Interviewer: The target is a spore coat protein U domain-containing protein from Erythrobacteraceae, possibly just one domain of it.

Its sequence is: MRKRTLGLAAAASGAVLAAPIAAEPVAFDASLLATCSLIVSDGALAPNTDYTSLSSENSGGAAATVTVTALGSDPTLSFGAPTITSTNDVSGISPQIRYTSLDGASQAYTSAQSTSTSSDLADVYTVHAKAEDPGGFAAGDYSIVTVVTCSG

The starting minibinder, 77 residues long, is: QRHREYPKNVRLKNQEDFEDWVEYKKEFAEEFLKEEGMSEERREEVKEEFEDGNYELLEKVKEHSGPGAWNHLLVKN

Folding the sequences together gives this model.
């Protein structure tokens, strides 16, 4: 049995089917800029008089700030569920944050992740944090952290 | 509080409009930060950060769009 097969004949067929008219695409394109950036300045916690509260709102505390600059679709900020760390055991402590913004965003104190939408080129958030322990906070170092992210 | 009645949708058509808007928003930021209890030093730092961020944004828009940059700058107050 001879196994001489030709596999070279298939390439020429397409040229005969060329269209009888010229057709050219007319494209309409856009490139839109989207960006979001944050500048964060940390706050400070202070105790109340009987040491049952650590808060940025207690005397001697300070709010954190988040400065937002954004373009494109309305930016969404996500504030992570706050976490507390310490030189002491804080495993029974549930930290909370609240925030307000120049553009009118508002979030009451929460221990959960939260989101906020800005509709402005620029906004400024103030963020407060607190933790409470009815038994009183022992001497030590304490830190409350939320991670803020921005997407356009 | 008259500045809070700035029109909801304003296109910044040129550099002067942009600079005026930045100064306008800095005034509102100052009052907001005072109400939030920020120190004078901290308020000045935040206003500077705010200004710098907005001018950096403008430079990005100019780089992206060239002469058409001003078609992209819509303020929603």
């Amino acid at each position: 049995m001879r196994k001489r097969t030709l596999g070279l004949a298939a390439a020429a067929s397409g040229a005969v089917l060329a269209a009888p008219i010229a057709a050219e695409p007319v494209a309409f394109d856009a490139s839109l800029l989207a960006t979001c950036s944050l500048i964060v300045s940390d706050g400070a916690l202070a105790p109340n008089t009987d040491y049952t509260s650590l808060s940025s709102e207690n005397s001697g505390g300070a709010a954190a700030t988040v400065t937002v600059t954004a373009l494109g679709s309305d930016p969404t900020l996500s504030f992570g569920a706050p976490t507390i760390t310490s030189t002491n055991d804080v495993s029974g402590i549930s930290p909370q944050i609240r925030y307000t913004s120049l553009d009118g965003a508002s979030q009451a104190y929460t221990s959960a992740q939260s989101t906020s939408t800005s509709s402005d080129l620029a906004d400024v958030y103030t963020v407060h944090a607190k933790a409470e322990d009815p038994g009183g906070f022992a001497a030590g170092d304490y830190s409350i952290v939320t991670v803020v992210t921005c997407s356009g | 509080q008259r500045h809070r009645e700035y029109p909801k949708n304003v296109r910044l058509k040129n550099q002067e409009d942009f600079e005026d808007w930045v100064e306008y928003k800095k005034e509102f930021a100052e009052e907001f930060l005072k109400e939030e209890g920020m120190s004078e030093e901290r308020r000045e730092e935040v206003k500077e950060e705010f200004e710098d961020g907005n001018y950096e944004l403008l430079e990005k828009v100019k780089e992206h769009s060239g002469p058409g940059a001003w078609n992209h700058l819509l303020v929603k107050n």

What is the site like?

Designer: It spans threonine-rich strands and neighbouring loops. Every structure and binding effect here is computed, not measured. The starting binder, largely two helices, cannot be placed reliably on the target.

Interviewer: How do glutamate in place of the binder's Phe32 and serines in place of Arg42 and His64 look for binding?

Designer: Poor; predicted binding deteriorates. Neither design docks convincingly, so contacts cannot explain it.

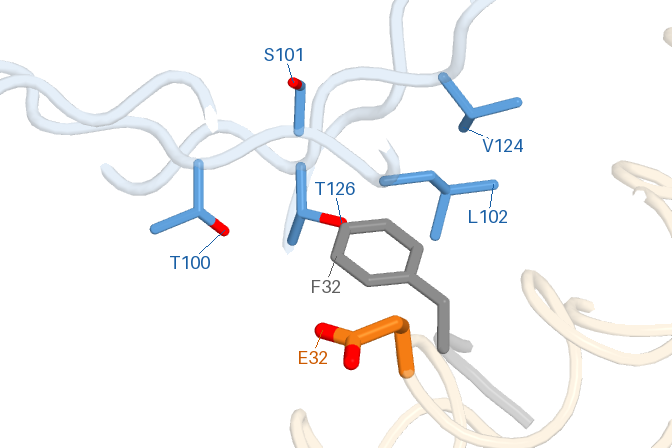
Glutamate (orange) in place of Phe32 (gray), with target residues including Leu102 and Thr126 (blue). Each close-up shows one of several predicted models, with close polar atoms joined by dashes; a bond that most other predictions lack is treated as absent in the text.

Interviewer: Does the binder attach better with methionine in place of Glu36?

Designer: No, it is predicted to attach less well, and its placement remains uncertain.

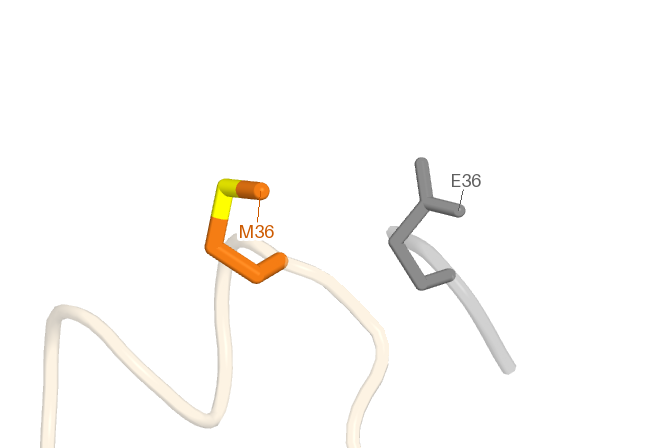
Methionine in place of Glu36, with no target residue close enough to draw.

Interviewer: Is glutamate in place of Lys76 a downgrade?

Designer: No, essentially a lateral move in the predictions. Reversing this loop charge leaves the docking unresolved, and the start remains the incumbent.

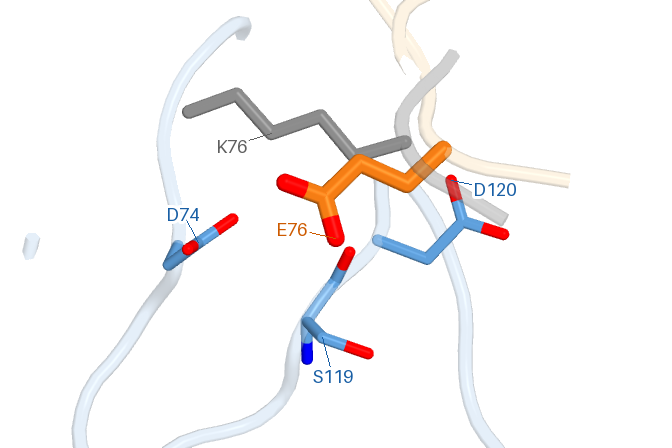
Glutamate in place of Lys76, with target Asp74, Ser119 and Asp120.

Interviewer: How do glutamine in place of Glu36 and tyrosine in place of Ser65 alter recognition?

Designer: Predicted recognition improves greatly, and this candidate becomes the incumbent. A defined interface appears. Gln36, on the first helix, rests against target Thr126 and hydrogen-bonds to it. Tyr65, on the second, lies against target Leu32 and Leu33 and bonds to the latter's backbone. Neither mutation can take sole credit.

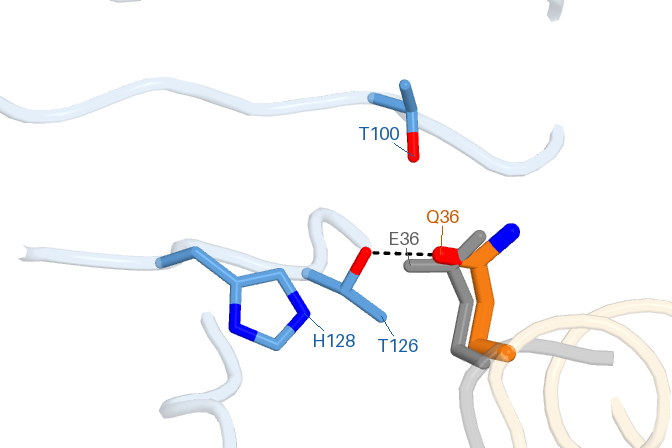
Glutamine in place of Glu36, with target Thr100, Thr126 and His128.

Interviewer: How do proline in place of Glu49 and isoleucine in place of Leu57 look?

Designer: Poor; computed binding weakens. Isoleucine extends leucine's contact with target Ala70 to Thr69, Leu71 and Leu121. Proline still touches target Ile39 but loses glutamate's hydrogen bond to Ser41, which binder Arg42 picks up. Binder Lys60 also loses its bond to target Ser37. Proline may distort the second helix.

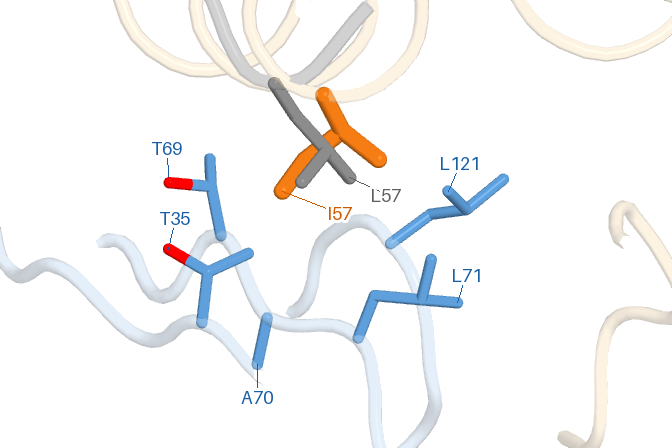
Isoleucine in place of Leu57, with target Thr69, Ala70, Leu71 and Leu121.

Interviewer: Does tyrosine in place of Gln36 help the binder attach?

Designer: No, predicted attachment is far worse, with no dependable placement. The ring may be too bulky where the slimmer amide bonds to target Thr126.

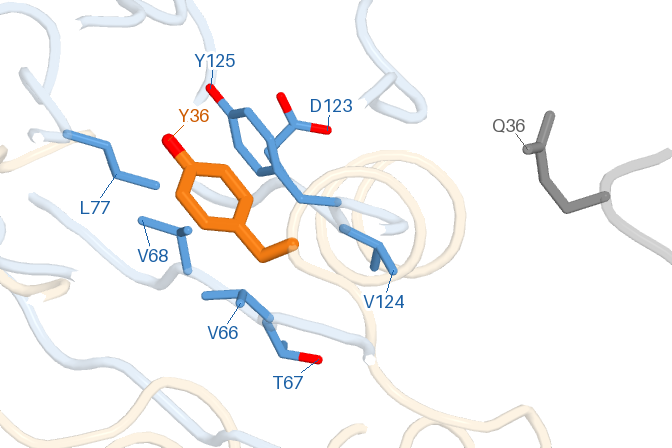
Tyrosine in place of Gln36, overlaid on the earlier pose, with target Val66, Val124 and Tyr125.

Interviewer: Should alanine in place of Glu49 count as a downgrade?

Designer: Yes, a large predicted one. Glutamate touches target Ile39 and bonds to Ser41, whereas with alanine the docking becomes uncertain. This incumbent may depend on that polar link.

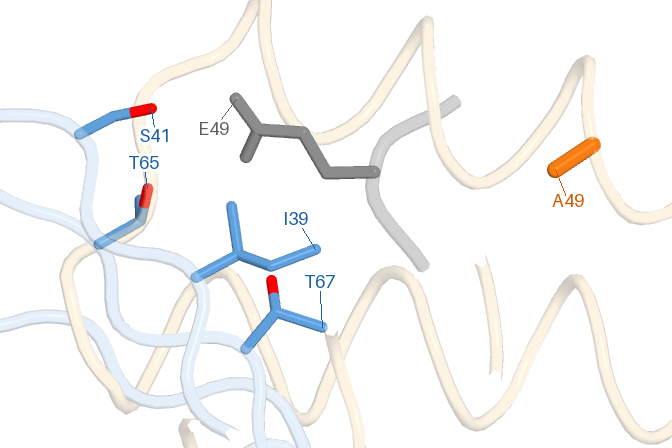
Alanine in place of Glu49, overlaid on the earlier pose, with target Ile39 and Ser41.

Interviewer: What does glutamine in place of Ala29 do to recognition?

Designer: Modelled recognition worsens sharply. Alanine, on the first helix, only grazes target Leu102, while glutamine reaches Val124. Binder Lys25 loses its hold on target Leu102 and Ala122, and binder Gln36 its bond to Thr126. The longer side chain perhaps pushes the helix away.

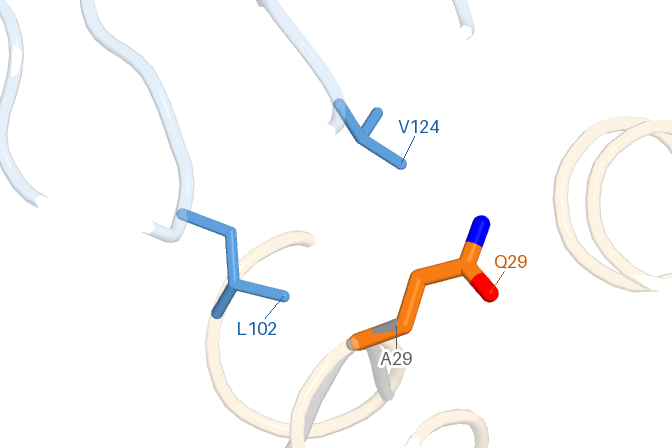
Glutamine in place of Ala29, with target Leu102 and Val124.

Interviewer: How do alanine in place of Leu12 and phenylalanine in place of Tyr65 look?

Designer: Very poor; predicted binding falls steeply, and no clear binding mode remains. In the incumbent, loop residue Leu12 merely brushes target Leu121, while Tyr65 bonds to target Leu33. This candidate cannot separate their effects.

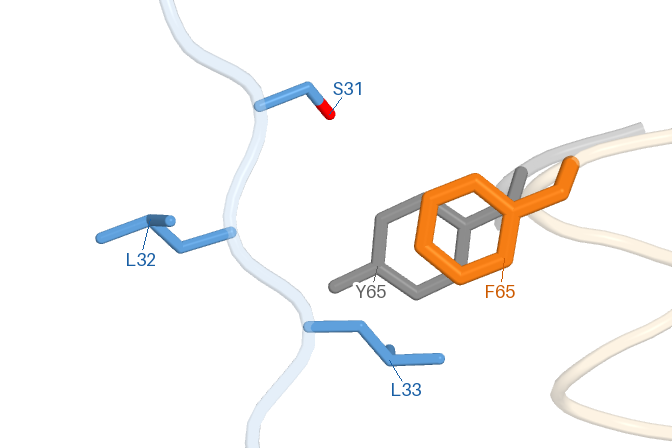
Phenylalanine in place of Tyr65, with target Ser31, Leu32 and Leu33.

Interviewer: Is attachment better with valine in place of Leu12 and glutamine in place of Lys76?

Designer: No, it is expected to be weaker. Glutamine settles against target Asp120, which lysine only skims, but valine loses the faint contact with target Leu121. Binder Lys25 also lets go of target Leu102 and Ala122, which may outweigh the gain.

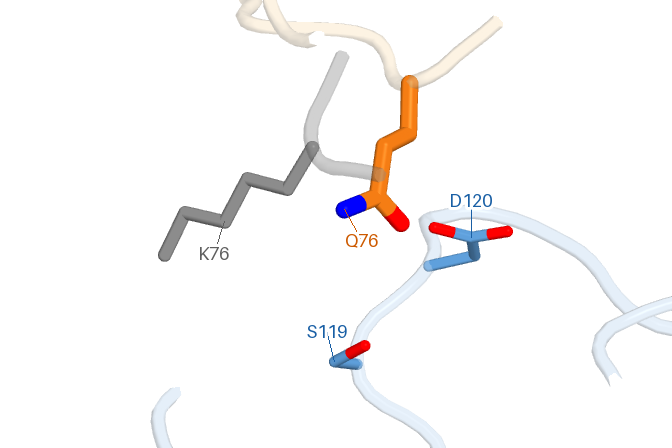
Glutamine in place of Lys76, with target Ser119 and Asp120.

Interviewer: Is tyrosine in place of Leu57 a step down?

Designer: Yes, a large one by prediction. The ring reaches beyond target Ala70 to Thr69, Leu71 and Leu121, and binder Phe32 gains target Thr100, but binder Lys25 again loses Leu102 and Ala122. Added bulk may shift the binder's seating.

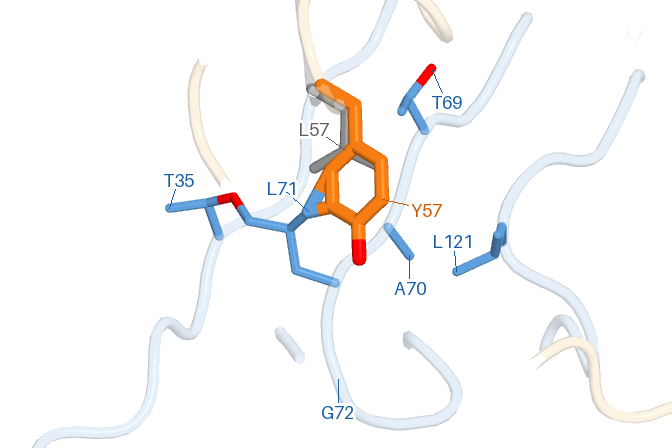
Tyrosine in place of Leu57, with target Thr69, Ala70, Leu71 and Leu121.

Interviewer: How does phenylalanine in place of Tyr65, alone, alter recognition?

Designer: Computed recognition worsens greatly, and the binder's position becomes uncertain. Only a hydroxyl is removed, which suggests that its hydrogen bond to the backbone of target Leu33 is an important anchor.

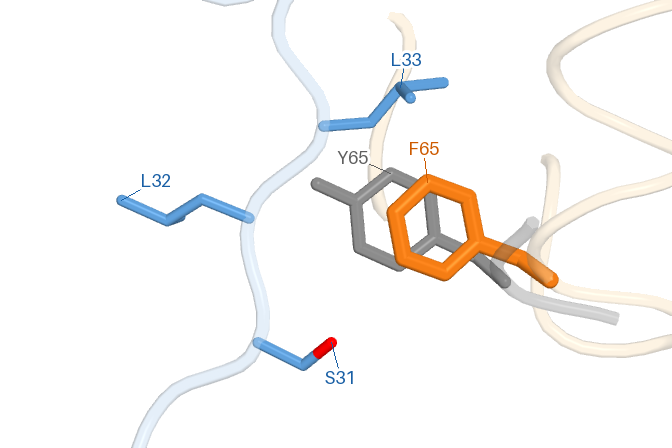
Phenylalanine in place of Tyr65, with target Ser31, Leu32 and Leu33.

Interviewer: How does methionine in place of Asn54 look?

Designer: Promising; predicted binding improves, making this the incumbent. Asparagine, on the second helix, hardly reaches target Thr69 and Ala122, whereas methionine lies against Thr69 and Leu121. A flexible nonpolar chain plausibly suits their methyl groups. Binder Phe32 gains target Thr100, although binder Lys25 and Glu49 lose their bonds to Ala122 and Ser41, and binder Phe50 leaves Val124.

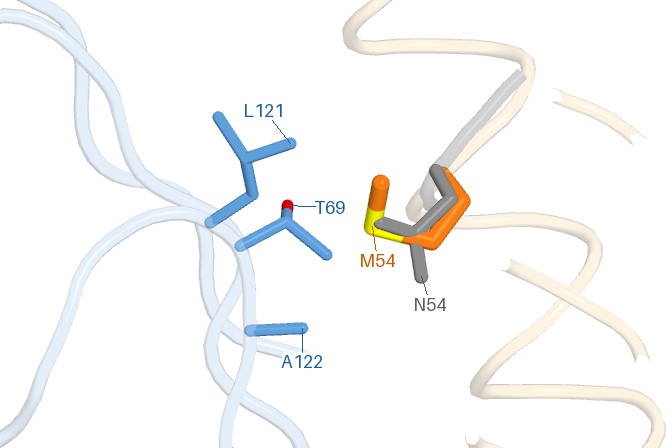
Methionine in place of Asn54, with target Thr69, Leu121 and Ala122.

Interviewer: Does it attach better with aspartate in place of Glu45 and leucine in place of Phe50?

Designer: No, predicted attachment is about as before, so the incumbent stays. Aspartate drops a marginal contact with target Ser41. Leucine keeps target Thr67 and trades Ala122 for Val124, while binder Lys25 regains Ala122. These exchanges may cancel out.

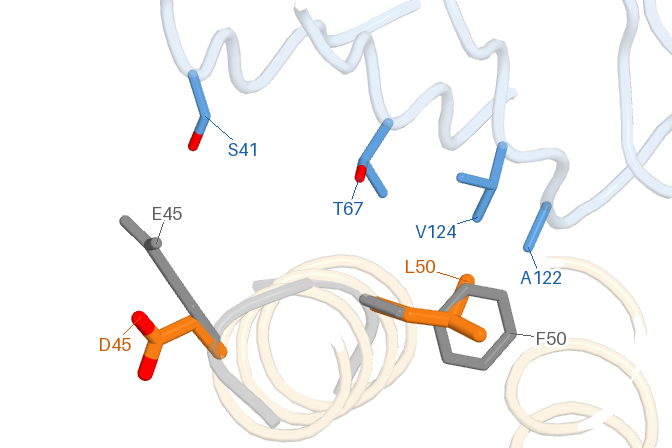
Leucine in place of Phe50 and aspartate in place of Glu45, with target Ser41, Thr67, Ala122 and Val124.

Interviewer: Are methionine in place of the binder's Leu33 and isoleucine in place of Lys60 a downgrade?

Designer: Yes, a severe one as modelled. Methionine loses light contacts with target Val124 and Thr126. Isoleucine touches the target's own Leu33 but cannot make lysine's hydrogen bond to Ser37, and binder Leu57 leaves target Ala70. Either mutation could be responsible.

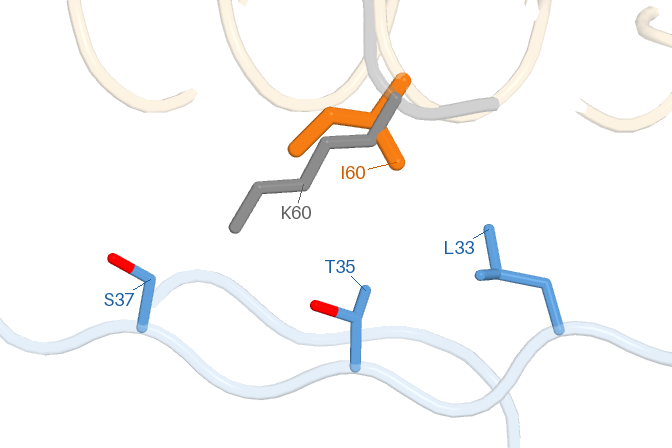
Isoleucine in place of Lys60, with target Leu33, Thr35 and Ser37.

Interviewer: How does recognition change with tyrosine in place of Trp21, alanine in place of Glu49 and valine in place of Phe50?

Designer: Predicted recognition improves, and all three enter the incumbent. Tyr21, on the first helix, keeps tryptophan's contact with target Leu121 and adds hydrogen bonds to Asp120 and the Ala122 backbone. Ala49 keeps target Ile39 and adds Thr67, while Val50 only skims the surface phenylalanine rests on. Binder Lys25 and Phe28 gain target Ala122 and Leu102 respectively, though binder Lys60 loses Ser37 and Tyr65 loses Leu32.

Alanine may be tolerated now because Glu49 no longer bonds to target Ser41 once Met54 is present, or because its companions compensate.

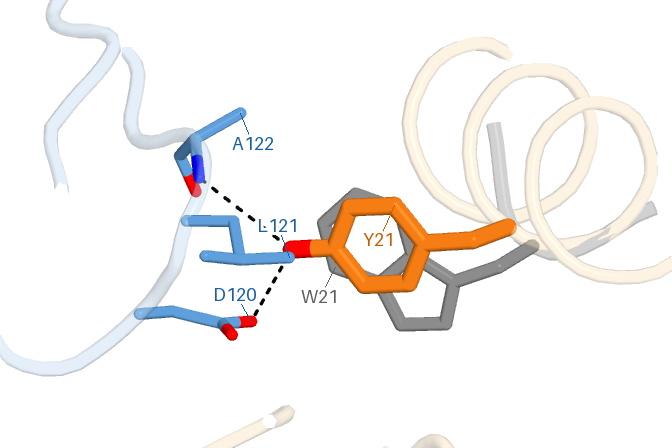
Tyrosine in place of Trp21, with target Asp120, Leu121 and Ala122.

Interviewer: Is attachment better with tryptophan in place of Met54, valine in place of Leu74 and tyrosine in place of Val75?

Designer: No, it is predicted to be far weaker. Tryptophan meets the same residues as methionine. In the binder's loop, Val74 grazes target Leu71 instead of Leu121, and Tyr75 lies against both, where valine makes only faint contacts. Despite gains elsewhere, binder Tyr21 loses its hold on target Asp120, Leu121 and Ala122, possibly crowded out by the new rings.

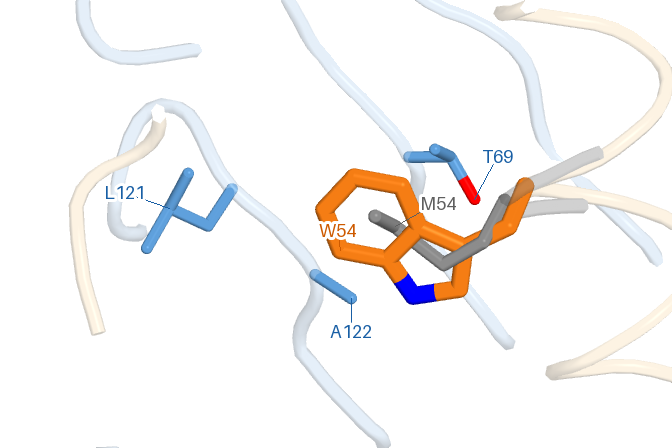
Tryptophan in place of Met54, with target Thr69, Leu121 and Ala122.

Interviewer: Which candidate is best overall?

Designer: The one carrying Tyr21, Gln36, Ala49, Val50, Met54 and Tyr65. It is predicted to bind far better than the start, with a confidently modelled interface.

Its sequence is: QRHREYPKNVRLKNQEDFEDYVEYKKEFAEEFLKEQGMSEERREEVKEAVEDGMYELLEKVKEHYGPGAWNHLLVKN

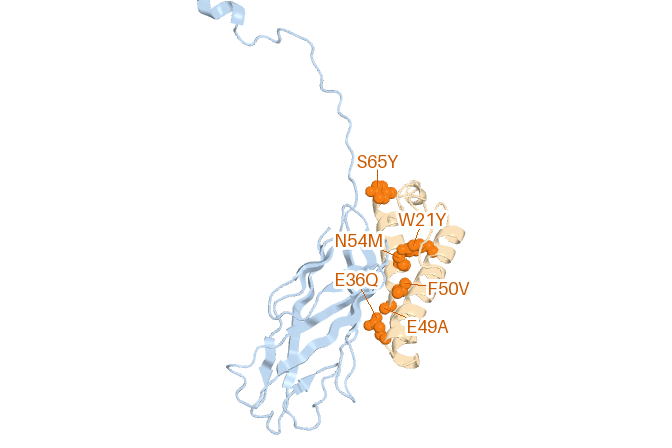
The whole complex, target pale blue and binder pale orange, with side chains that differ from the start as orange spheres.

Interviewer: What does this target want from a binder?

Designer: The predictions favor side chains that combine packing with hydrogen bonding: Tyr65 at target Leu33, Gln36 at target Thr126, and Tyr21 at target Asp120 through Ala122. They also favor flexible, nonpolar Met54 against target Thr69 and Leu121. In support, binder Phe28 and Phe32 cover target Leu102, while binder Lys25 forms salt bridges with target Asp103 and Asp120.

They disfavor removing the hydroxyl of binder Tyr65, adding bulk at positions 29, 36 or 57, and probably proline within the second helix. Position 49 depends on its context. Extra contacts tend not to help when binder Tyr21 or Lys25 loses its packing in exchange.